# Side-chain swaps in a nanobody directed at acylphosphatase

A tyrosine on a β-strand of acylphosphatase from Campylobacterota marked the target site, where it met both CDR1 and CDR3 of a designed nanobody (VHH). All structures and outcomes described here were computed predictions, and none was measured experimentally.

Target sequence: MEWYRFIIHGRVQGVFYRKFVSQALMRKQIKGYIQNLPDDTVEVVVEIFDDDFDSVMKILKEGSPLSSIDEITYEIIDDAQFNTDGFEIRY

Starting binder: QVQLVESGGGLVQAGGSLRLSCAASGRGFRNFAVGWFRQAPGKEREIVGAISYNGDSTYYADSVRGRVTISRDYAQNTVYLQMNSLKPEDTAVYYCAAGGRVGLRGLMSASDVNYWGQGTQVTVSS

Modelled complex:
């Protein structure tokens, strides 16, 4: 398993992106969090197996009915500073 | 945690062909986009081309379009750059690079690279 940090660019704030994405990730029992960032992007941090990456990427690209995704950047991080089971929406 | 090792460089005559390989080790490599960059003496690194993490998209710089092909072998954790119709202007150190980017442009810039190889020299003589 690896911690992945995604930054979602596009029309992704004020369009229920966090709500729809968190519900999809929770259904897959994925641990991590999602939050809006001050630069109008969304951060998603999850711990997943590499084989689950494509399914997570599809969720992030689908987003919400009102969202549009321009770009997703990501990296593997060593310290996610996340120590609870489950998925959180951070405000 | 991802290590990239290029091979296949060397001296080749103009009009010739060469295949570069990038062997990867470390977890997560299969989920990164992979690019080839090159750097001639006194110049900045420039993209040659890139392939998306799932192989669905490729990009080639105009200077090499029609002469190069990028492919990846997920079973061997290897990405290839096939170069044909080589010109002296292609002389450079070629770097394999991996990074996390998916988007409308599909372009991988040097600022988005998470992991670099050490490079392999390609020299094209007339």

Residues were numbered sequentially along each chain, without an antibody scheme. Each mutant was compared with the parent sequence, meaning the best design up to that point.

## N31->W

Binder N31, in CDR1, lay against target F53 and hydrogen-bonded to target Y4, to the D50 backbone and, through its own backbone, to Y74. Swapping in tryptophan left a far weaker predicted binder. The mutant could not be placed reliably on the target, probably because the indole was too large for this niche.

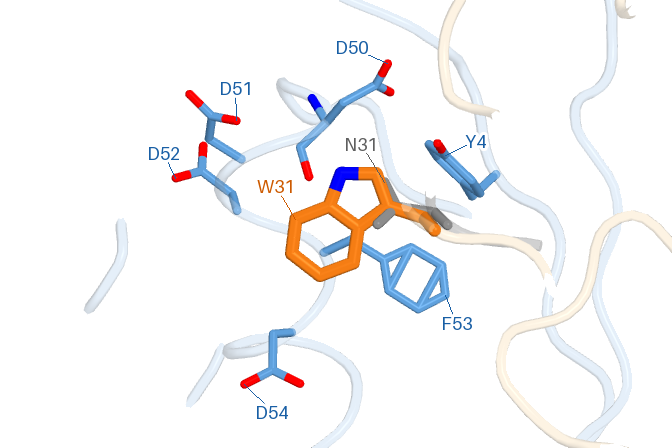
N31->W laid onto the parent pose, with the old side chain gray, the new one orange, and target Y4, D50, D51, D52, F53 and D54 blue. In every panel, a dashed line is a polar contact in that particular model; only those that persist from model to model count as bonds in the text.

## G99->W

Binder G99, in CDR3, only grazed target Y74. Once tryptophan was introduced, the modelled interaction persisted essentially unaltered, and the swap was not kept. W99 also just brushed Y74, while binder Y53 lost contact with target M57. The added bulk apparently found nothing useful to engage.

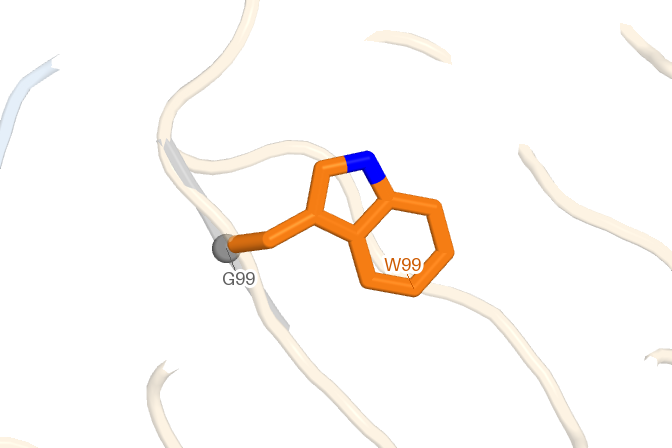
G99->W, with no target residue near enough to be drawn.

## N31->I

Isoleucine replaced binder N31, the hydrogen-bond partner of target Y4 and D50. Predicted binding was sharply down. I31 rested against target Y4, F53, Y74 and I76 and kept the backbone bond to Y74, but both side-chain hydrogen bonds vanished, as did the contact of binder Y53 with target M57. Hydrophobic packing seemed a poor substitute for the amide.

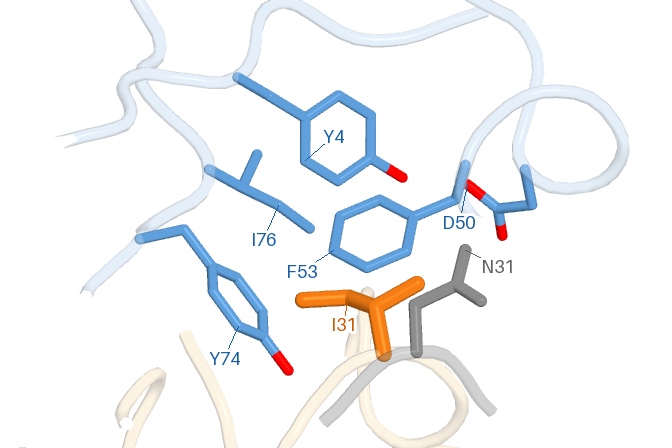
N31->I among target Y4, D50, F53, Y74 and I76.

## G100->L

Binder G100, in CDR3, shared a main-chain hydrogen bond with target Y74. For the leucine mutant, the computed result was a large loss relative to the parent sequence. No trustworthy bound arrangement emerged, suggesting that the close approach of the backbones left no room for leucine.

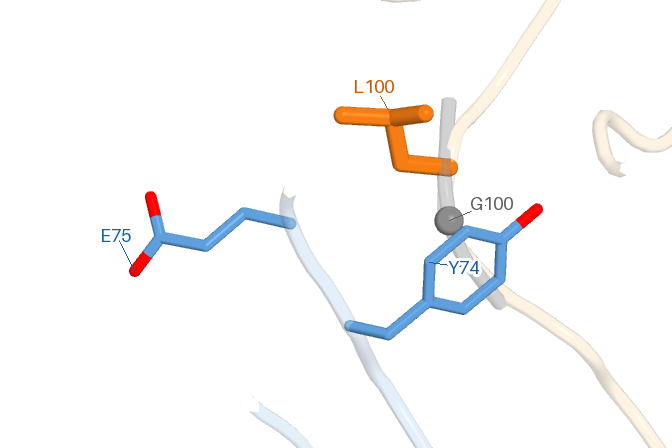
G100->L beside target Y74 and E75.

## L104->P

Binder L104, in CDR3, was hydrogen-bonded to target D70, backbone to backbone. Swapping in proline gave a stronger predicted binder, which became the parent sequence. P104 lost that bond and scarcely reached D70, so the contacts did not explain the gain. Proline may have stiffened the loop in a suitable shape.

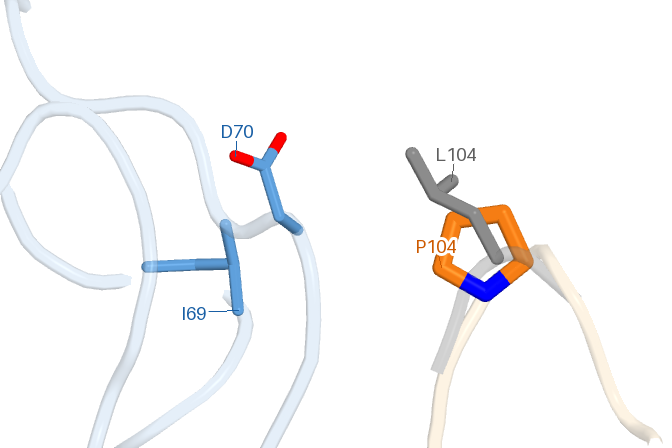
L104->P near target I69 and D70.

## R101->Y

Binder R101, in CDR3, formed a salt bridge with target E71. Once tyrosine was introduced, the modelled interaction strengthened, and the swap was carried forward. Y101 both hydrogen-bonded to E71 and lay against it. A flat ring with a polar tip plausibly suited the strand surface better than a flexible charged chain.

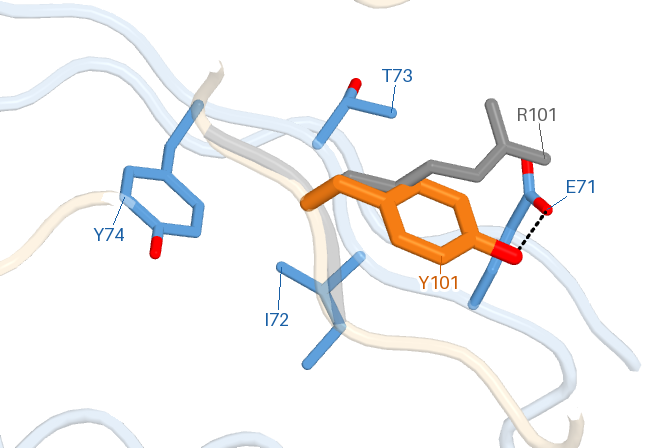
R101->Y along target E71, I72, T73 and Y74.

## G103->S

Binder G103, in CDR3, made only glancing contact with target D70 and E71. With serine, predicted binding was down. S103 remained just as peripheral, and binder N54 gained a hydrogen bond to target D54. These contacts did not account for the loss, although the loop may have needed the backbone freedom of glycine.

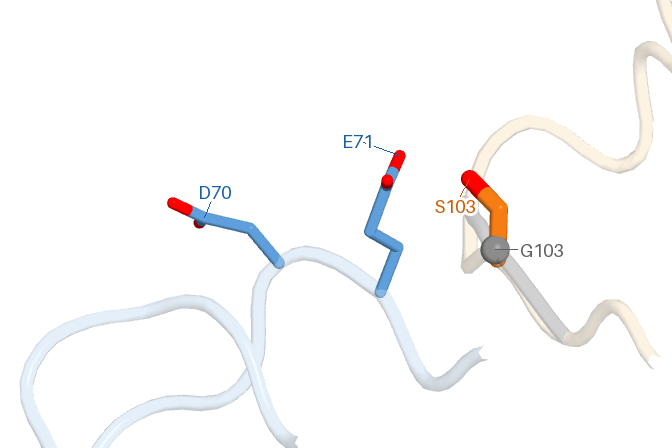
G103->S next to target D70 and E71.

## N114->Y

Binder N114, late in CDR3, lightly touched target Y74. The computed result for tyrosine was a loss relative to the parent sequence. Y114 settled against target Y74 and E75, so the added contact brought no benefit, and the cause of the decline remained unclear.

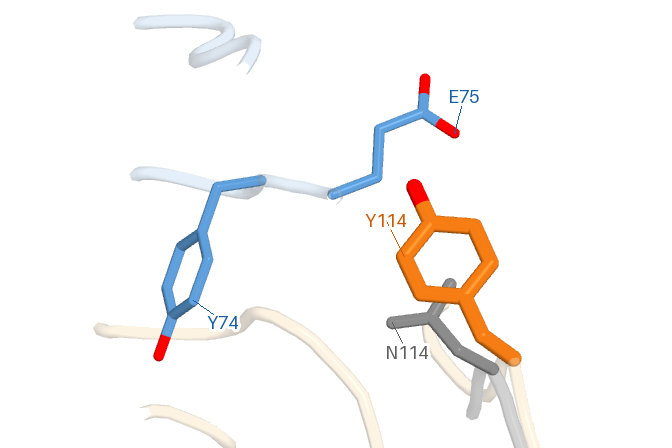
N114->Y beside target Y74 and E75.

## M108->I

Binder M108, in CDR3, had no persistent contact with the target. Swapping in isoleucine produced a stronger predicted binder, which was adopted as the parent sequence. I108 likewise stayed off the interface, but binder Y101 now also rested on target T73. The branched side chain may have helped indirectly by adjusting the loop.

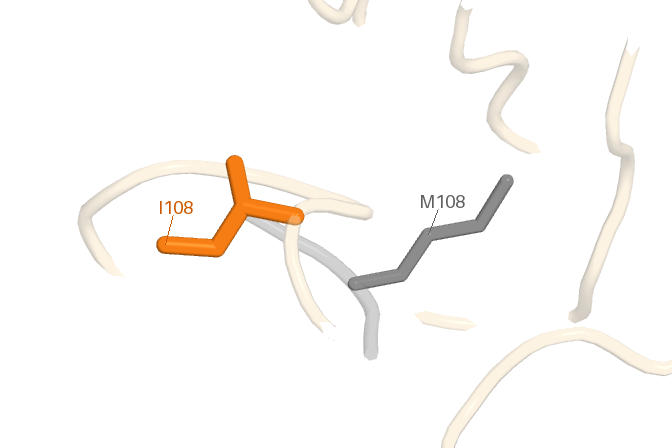
M108->I, with no target residue close enough to be shown.

## Y101->R

Binder Y101 hydrogen-bonded to target E71 and covered both E71 and T73. Once arginine was restored, the modelled interaction weakened greatly. The salt bridge to E71 returned without the packing, which suggested that charge pairing alone was worth less here than the fit of the ring.

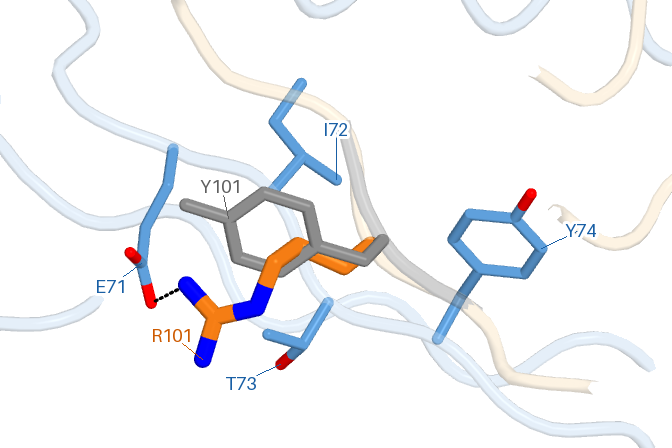
Y101->R along target E71, I72, T73 and Y74.

## R27->A

Binder R27, in CDR1, formed salt bridges with target E2 and D78 and leaned on E2 and I76. With alanine, predicted binding was roughly flat, and the parent sequence stood. A27 retained only the packing against E2. The salt bridges probably added little, as is common for ion pairs exposed to water.

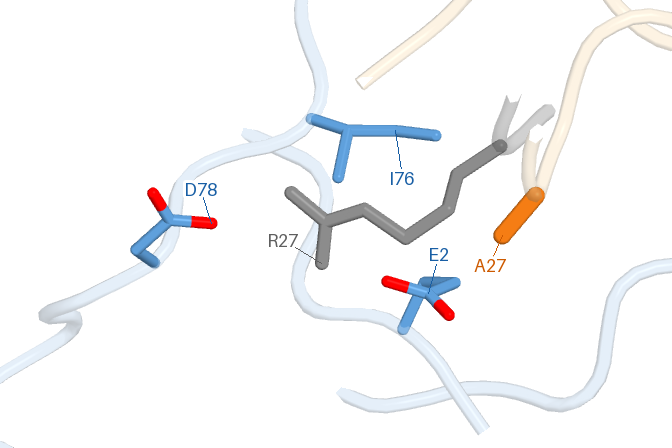
R27->A with target E2, I76 and D78.

## F32->G

Binder F32, in CDR1, nestled against target Y74 and I76. For glycine, the computed result was a large loss. G32 made a backbone hydrogen bond to Y74, and binder V102 gained contact with target I72 and Y74. However, binder N31 lost its bond to target D50, and binder Y101 its hold on target E71. The phenyl ring thus appeared to support both loops as well as covering a hydrophobic patch.

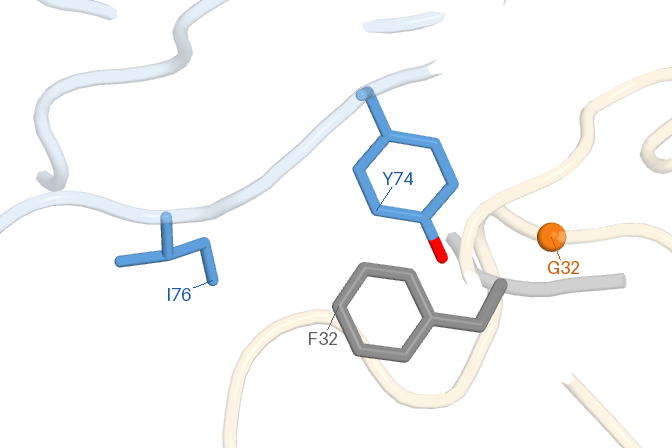
F32->G beside target Y74 and I76.

## R30->S

Binder R30, in CDR1, formed a salt bridge with target D51. Swapping in serine left a weaker predicted binder. S30 made no lasting target contact, and binder Y101 slipped off target T73. Serine presumably lacked the reach and charge to engage this acidic part of the helix.

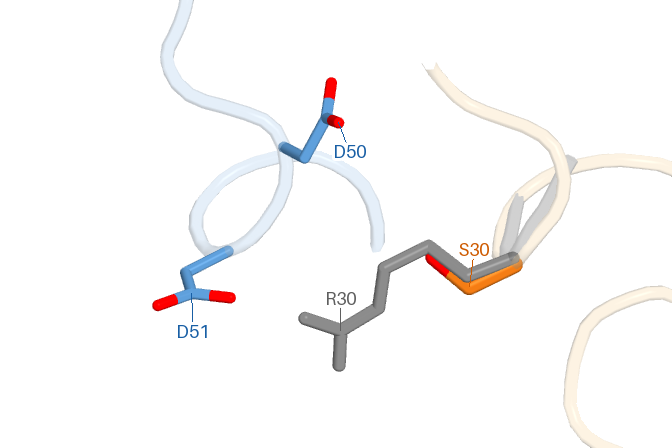
R30->S near target D50 and D51.

## N54->K

Binder N54, in CDR2, hydrogen-bonded to target D54. Once lysine was introduced, the modelled interaction stayed about the same, and asparagine was retained. K54 lay against the aspartate and formed a salt bridge with it, a gain perhaps offset by the cost of desolvating the charges.

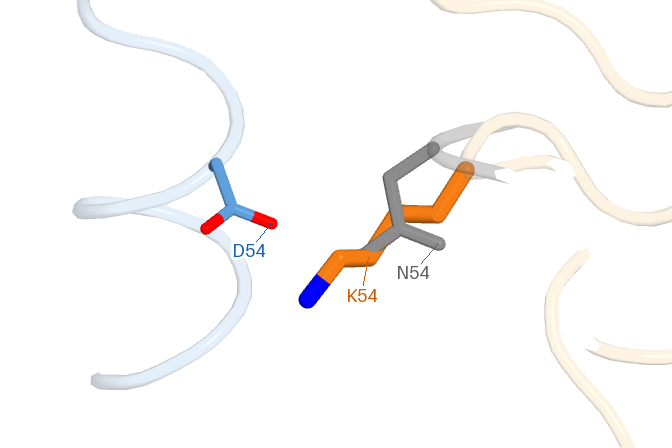
N54->K facing target D54.

## V102->M

Binder V102, in CDR3, sat against M57 and K61 of the target helix and shared a main-chain hydrogen bond with target I72. With methionine, predicted binding was down. M102 kept that bond and the K61 contact but lost M57. Compact valine probably fitted better between helix and strand.

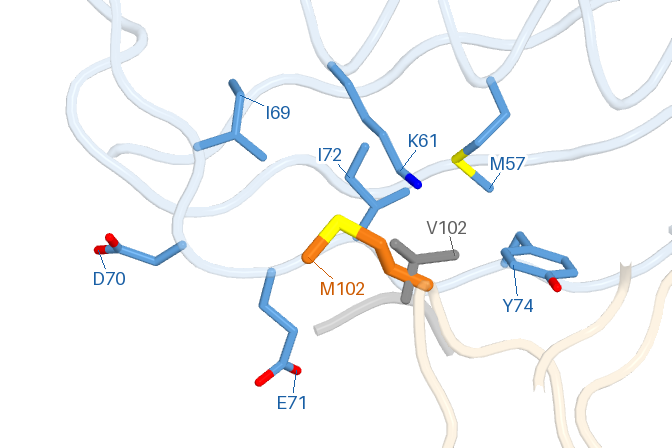
V102->M among target M57, K61, I69, D70, E71, I72 and Y74.

## Y101->M

Methionine replaced binder Y101, which lay across target E71 and T73 and hydrogen-bonded to E71. The computed result was a loss relative to the parent sequence. M101 preserved the packing but not the hydrogen bond. Taken with the arginine comparisons, this implied that tyrosine was favored for supplying packing and a polar contact together.

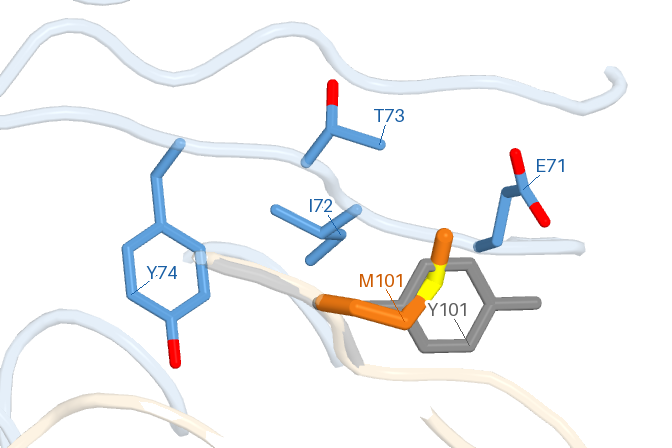
Y101->M along target E71, I72, T73 and Y74.

## R101->Y/L104->P/M108->I

The best design overall carried R101->Y/L104->P/M108->I, all in CDR3. It was predicted to bind far better than the starting nanobody, and its interface was modelled with confidence.

Final binder: QVQLVESGGGLVQAGGSLRLSCAASGRGFRNFAVGWFRQAPGKEREIVGAISYNGDSTYYADSVRGRVTISRDYAQNTVYLQMNSLKPEDTAVYYCAAGGYVGPRGLISASDVNYWGQGTQVTVSS

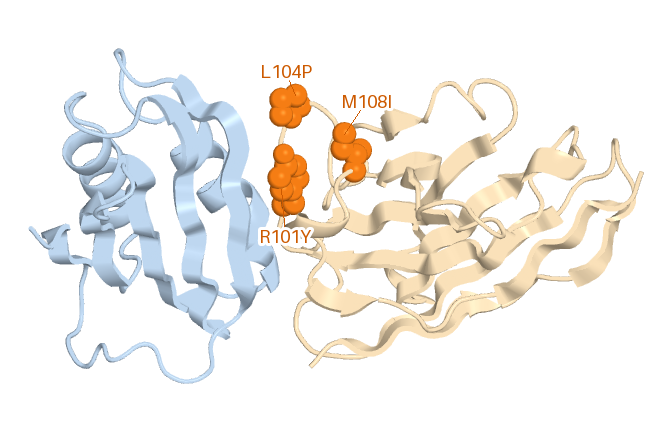
The whole final complex, with the target pale blue, the binder pale orange and the side chains of R101->Y/L104->P/M108->I as orange spheres.

Along the target strand, the predictions favored a CDR3 whose backbone paired with target I72 and Y74. The preferred binder side chains were glycine at 100, a ring with a hydrogen-bonding tip at 101 over target E71 and T73, and compact valine at 102 against target M57 and K61. Binder G103, P104 and I108 were also favored, possibly because they shaped the loop.

In CDR1, the predictions favored a long cationic side chain at 30 for target D51, a small amide at 31 for target Y4 and D50, and an aromatic ring at 32 for target Y74 and I76. Binder Y53 in CDR2 contacted the target helix but was never varied, and salt bridges from binder positions 27 and 54 made little computed difference. The models argued against hydrophobic bulk at binder positions 31 and 100, larger side chains at 102, 103 and 114, truncation at 30 or 32, and flexible replacements for the tyrosine at 101.